Biochemist: What is the target, and where does the binder sit?

Structural biologist: It is dihydroorotate dehydrogenase from Alphaproteobacteria, possibly just one domain. A helical minibinder of 93 residues lies across a site of strands, helices and loops. Every structure and every change in binding here comes from computation, not measurement.

Biochemist: The target sequence is: MKLVFKICLYSEWQEAVNKGVYTGSALDLRDGFIHLSSSDQVIETAQLHFMNISDLLLVAVDPAGLDIRYEESRNGQMFPHLFSDLPVSAAVNVQPISMDADGVPIITADMLAAASA

The starting binder is: DEEEEDSEEDRELRALLYEALVEVLEKYKDDFSEEEIKEIIEIFKKDKAARSKQIKNVKQALKATDDPDMILMVLFTNLQAYVRFIKKELEEQ

What holds them together?

Structural biologist: Mainly the binder's fourth helix, running from the target's Y10, W13 and Q14 along its V92 to P96 strand. The third helix and following loop also meet target P96.

Biochemist: The first round combines M70Q and V74A in the fourth helix. What happens?

Structural biologist: The pair ranks about level with the start and is not kept. Glutamine gives up methionine's contact with target P96 but hydrogen-bonds to target D55, while alanine only grazes target V94 and P96, where valine nestled. A polar gain may offset lost packing.

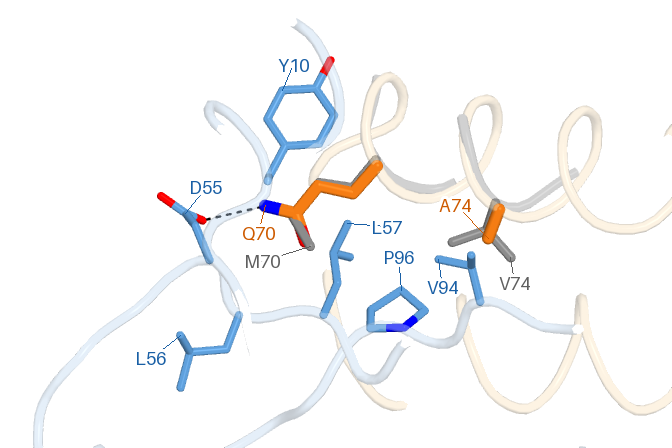
M70Q and V74A near target Y10, D55, V94 and P96, with old side chains gray, new ones orange and target residues blue. Dashes in these pictures mark polar contacts in a single prediction; only those that persist from model to model count as bonds in the text.

Biochemist: What about D69E with V74L?

Structural biologist: The predicted effect is neutral, so the start remains the current lead. Leucine trades target V94 and P96 for L57, apparently one hydrophobic contact serving for another. Binder position 69 stays peripheral, brushing target Q14 instead of Y10.

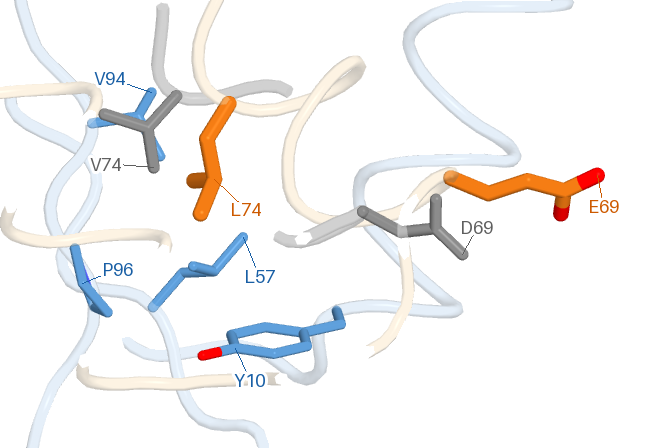
V74L and D69E with target Y10, L57, V94 and P96.

Biochemist: And A64Y with D69V?

Structural biologist: They underperform badly in silico, and no reliable binding arrangement emerges. Binder A64, in the third helix, lies against target P96, where tyrosine may not fit, though the valine could also contribute.

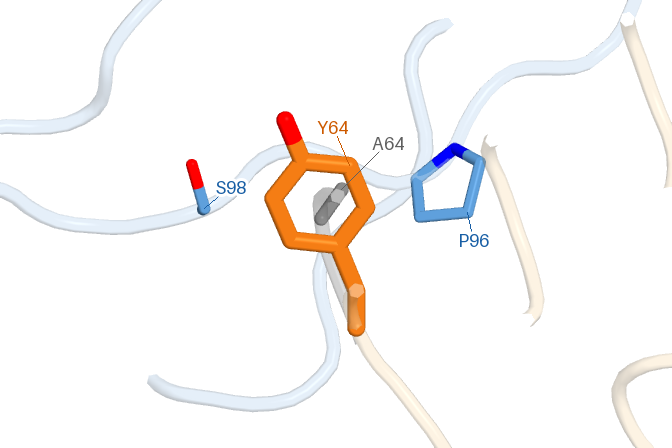
A64Y beside target P96 and S98.

Biochemist: What does A81G do, further along the fourth helix?

Structural biologist: It is strongly disfavored by the calculation, which cannot place the binder with confidence. Alanine's methyl group rests on target V92. Glycine removes it and adds backbone flexibility, plausibly weakening both contact and helix.

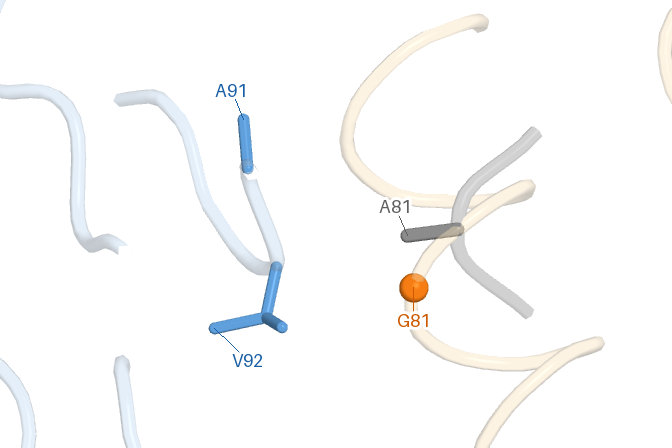
A81G beside target A91 and V92.

Biochemist: And A81L at the same position?

Structural biologist: It ranks lower than the current lead. Leucine meets target A91 instead of V92. Binder T77 gains a hydrogen bond to target W13, but binder V74 loses target V94, suggesting that the extra bulk shifts the helix.

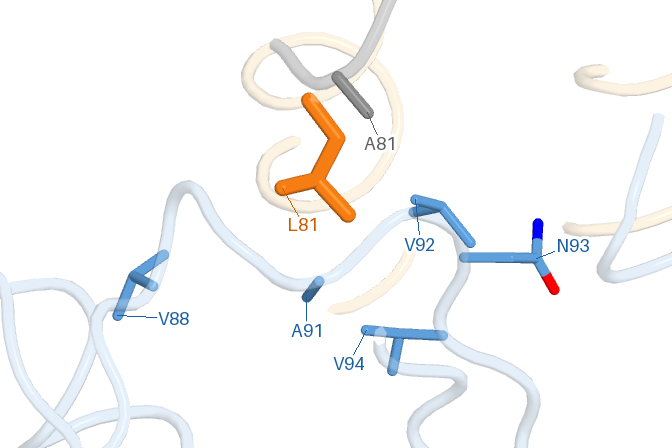
A81L among target V88, A91, V92 and V94.

Biochemist: How do D69M and V74E fare?

Structural biologist: The predicted effect is strongly negative, with no dependable model of the complex. Glutamate would put a charge against target V94 and P96, stripping it of water without an obvious partner. That is the likelier cause, but D69M is not separated from it.

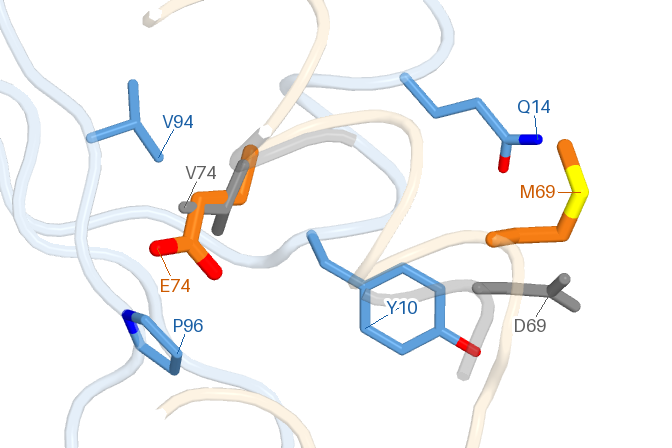
V74E and D69M with target Y10, Q14, V94 and P96.

Biochemist: What about Q60R and A64F in the third helix?

Structural biologist: Together they rank far lower, and the binder's placement becomes uncertain. Binder Q60 only skims target Q95 and A114, whereas A64 sits directly on target P96. A second aromatic there points to crowding, although again another mutation accompanies it.

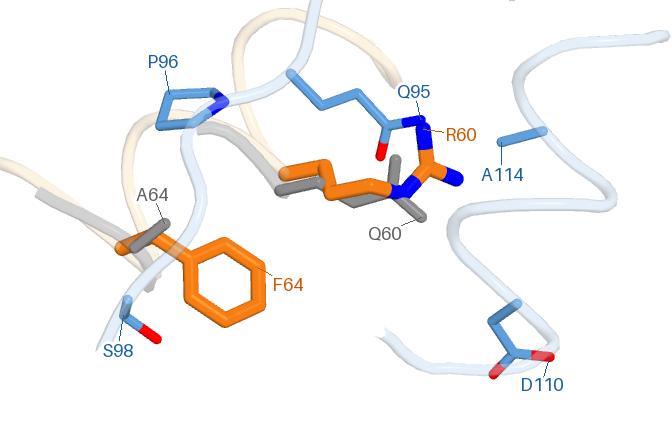
A64F and Q60R near target Q95, P96, S98 and A114.

Biochemist: How about V58I with M73F?

Structural biologist: This pair is predicted to boost binding greatly and becomes the current lead. Phenylalanine keeps methionine's contacts with target Y10, W13 and Q14, and reaches V17 instead of L57. A rigid ring probably suits this partly aromatic surface. Hydrogen bonds also appear between the binder's D69 backbone and target Y10, and between binder R84 and the target's A91 backbone. Neither residue at binder position 58 makes lasting target contact, but isoleucine could help indirectly, so the credit belongs to the pair.

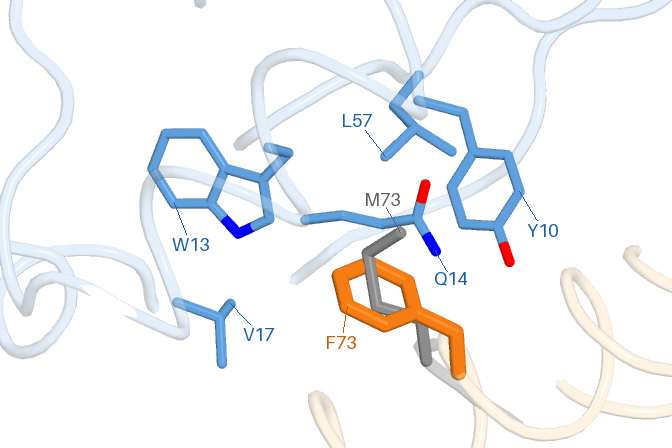
M73F among target Y10, W13, Q14, V17 and L57.

Biochemist: On that background, what does M70S do?

Structural biologist: It is predicted to diminish binding sharply. In the current lead, methionine spans target Y10, D55, L57 and P96. Serine retains only Y10, and binder V74 loses target V94. The side chain seems too short to fill this space.

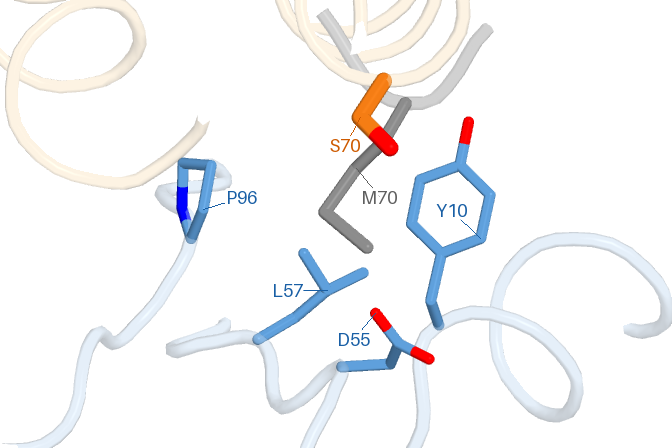
M70S with target Y10, D55, L57 and P96.

Biochemist: And N78E, midway along that helix?

Structural biologist: The calculation disfavors it heavily and finds no trustworthy placement. Asparagine hydrogen-bonds to the backbone of target V94. Glutamate is longer, charged and unable to donate a side-chain hydrogen bond, so it probably cannot reproduce that link.

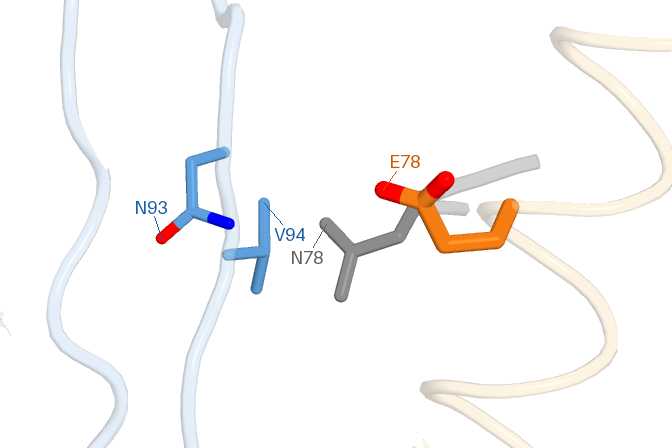
N78E beside target N93 and V94.

Biochemist: What about T65L with N78I?

Structural biologist: They rank far lower, again without a credible docked structure. Isoleucine has no polar group to offer the target's V94 backbone, which fits a need for asparagine's bond. Binder T65, a loop residue, only lightly contacts target P96 here, though its replacement may add to the loss.

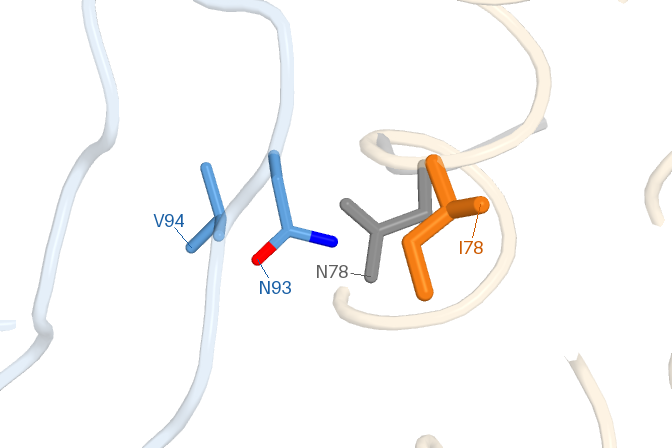
N78I near target N93 and V94, with the variant laid onto the earlier design's pose.

Biochemist: How does M70H compare?

Structural biologist: It underperforms the current lead in silico. Histidine keeps target Y10 and D55 but loses L57 and P96, perhaps because a stiff ring cannot follow methionine's path. Binder K53 gains contact with target A117 and binder N57 hydrogen-bonds to target N93, evidently without compensating.

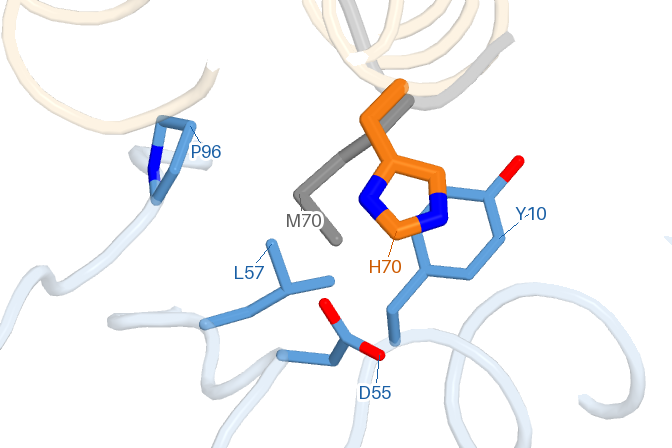
M70H with target Y10, D55, L57 and P96.

Biochemist: What does T77Q do?

Structural biologist: It outperforms the current lead in silico and is carried forward. Like threonine, glutamine lies against target V94, but it also hydrogen-bonds to target W13. Its length seems to let it add a polar link without surrendering packing. Binder T65 also settles against target P96.

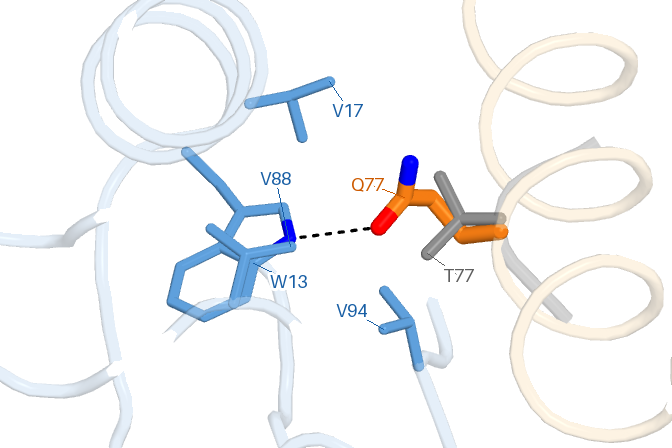
T77Q among target W13, V17, V88 and V94.

Biochemist: And M70R in that design?

Structural biologist: The predicted effect is negative. Arginine keeps target Y10 and forms a salt bridge with D55, but lets go of P96, while binder K53 loses its hydrogen bond to the target's A114 backbone. The charge pair apparently does not repay those losses.

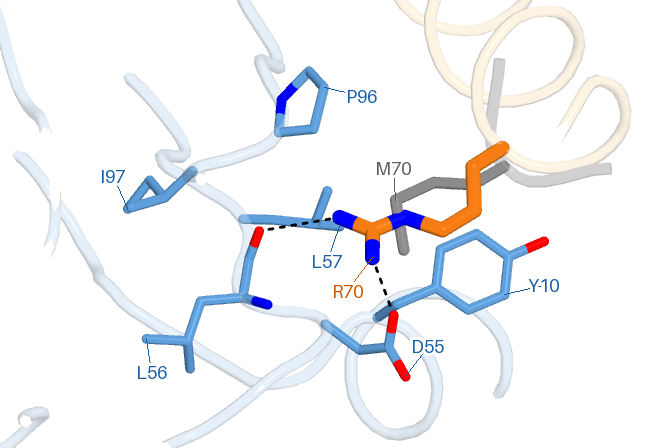
M70R with target Y10, D55, L57 and P96.

Biochemist: What comes of V74F?

Structural biologist: It ranks much lower. Phenylalanine adds target L57 and Q95 to valine's V94 and P96, yet binder T65 and M70 both lose target P96. The ring probably wedges its neighbors away, so one residue touches more while the overall fit suffers.

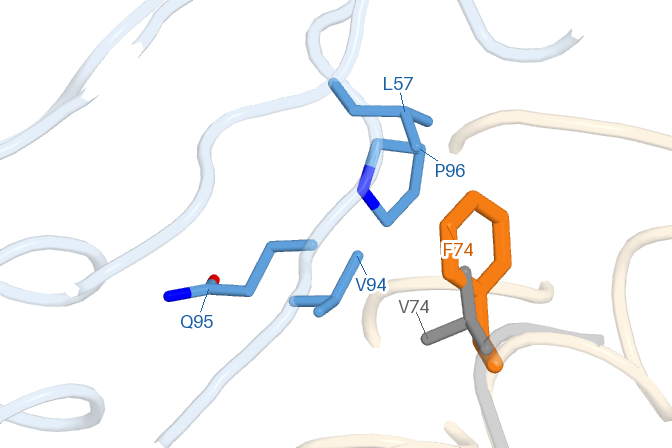
V74F against target L57, V94, Q95 and P96.

Biochemist: And A64G?

Structural biologist: The calculation is essentially indifferent, and alanine stays. Glycine makes only glancing contact with target P96, I97 and S98, so alanine's packing on P96 seems dispensable. Given the aromatic variants, smallness may be what matters here.

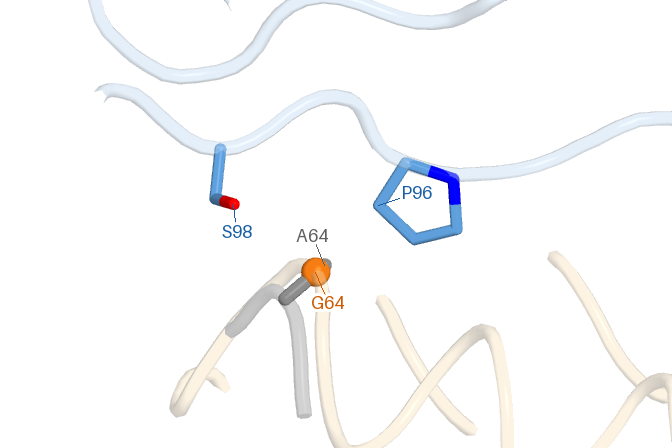
A64G beside target P96 and S98.

Biochemist: How about F73N with A81S?

Structural biologist: The pair is predicted to diminish binding. Asparagine hydrogen-bonds to target Y10 and keeps Q14, but abandons W13 and V17. Serine keeps target V92 and bonds to the A91 backbone, while binder R84 loses its bonds to the target's S89 and A91 backbone. The new polar links seem a poor exchange, though neither mutation can be blamed alone.

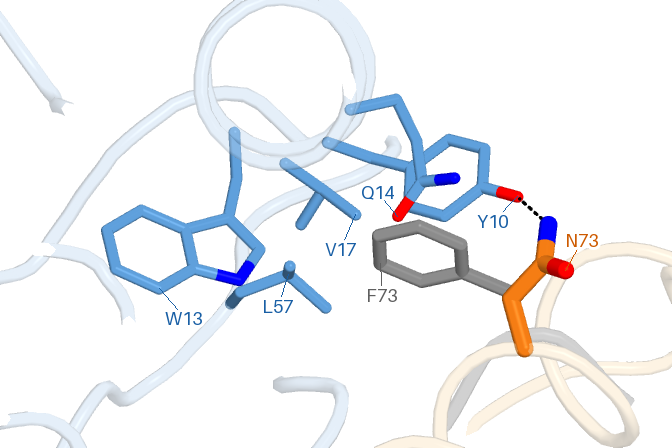
F73N with target Y10, W13, Q14 and V17.

Biochemist: What about D1S with D69E?

Structural biologist: The ranking hardly moves, and neither is kept. The binder's first residue has no persistent target contact either way. Position 69 loses its backbone hydrogen bond to target Y10, suggesting that this bond contributes little.

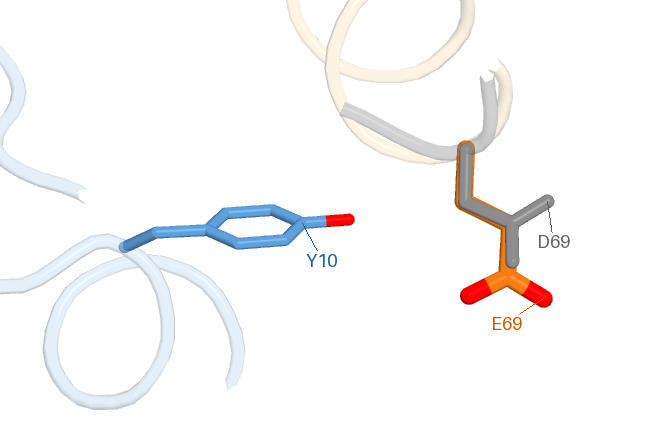
D69E beside target Y10.

Biochemist: And T65I in the loop?

Structural biologist: It is disfavored by the calculation. Isoleucine touches target P96 just as threonine does, and binder M70 even gains target L57, so the contacts do not explain the drop.

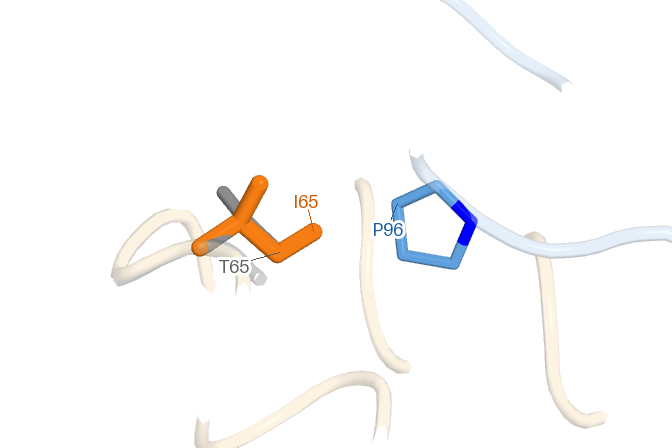
T65I beside target P96.

Biochemist: Which design comes out best overall?

Structural biologist: The one carrying V58I, M73F and T77Q, which ranks far higher than the start and has a confidently predicted interface.

Its sequence is: DEEEEDSEEDRELRALLYEALVEVLEKYKDDFSEEEIKEIIEIFKKDKAARSKQIKNIKQALKATDDPDMILFVLFQNLQAYVRFIKKELEEQ

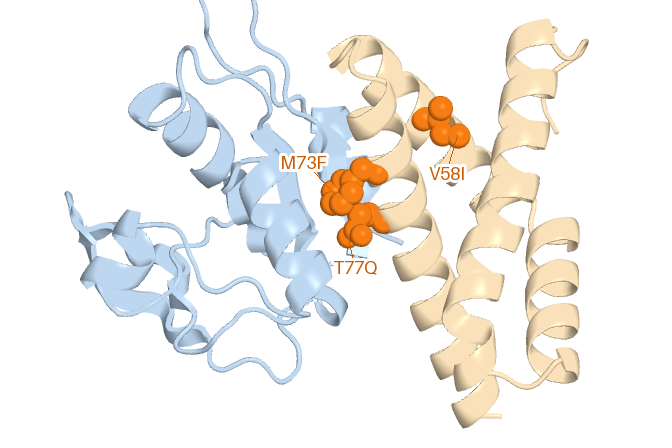
The final complex, with the target pale blue, the binder pale orange and side chains that differ from the start as orange spheres.

Biochemist: So what does this target want from a binder?

Structural biologist: The predictions favor a closely fitted helix with hydrophobic packing and well-placed hydrogen bonds. On the binder, that means phenylalanine at 73, alongside I58, against target Y10, W13, Q14 and V17, and a long, flexible, uncharged residue such as methionine at 70. Glutamine at 77 links target W13 and V94, asparagine at 78 bonds to the V94 backbone, and R84 reaches the target's S89 and A91 backbone.

The tight spots appear to need restraint: a modest aliphatic side chain at binder position 74, alanine at 81, alanine or glycine at 64, and threonine at 65. The predictions argue against aromatic bulk at 64 or 74, replacing N78, glycine or leucine at 81, and probably charge at 74. They also disfavor trading M70's packing for a salt bridge.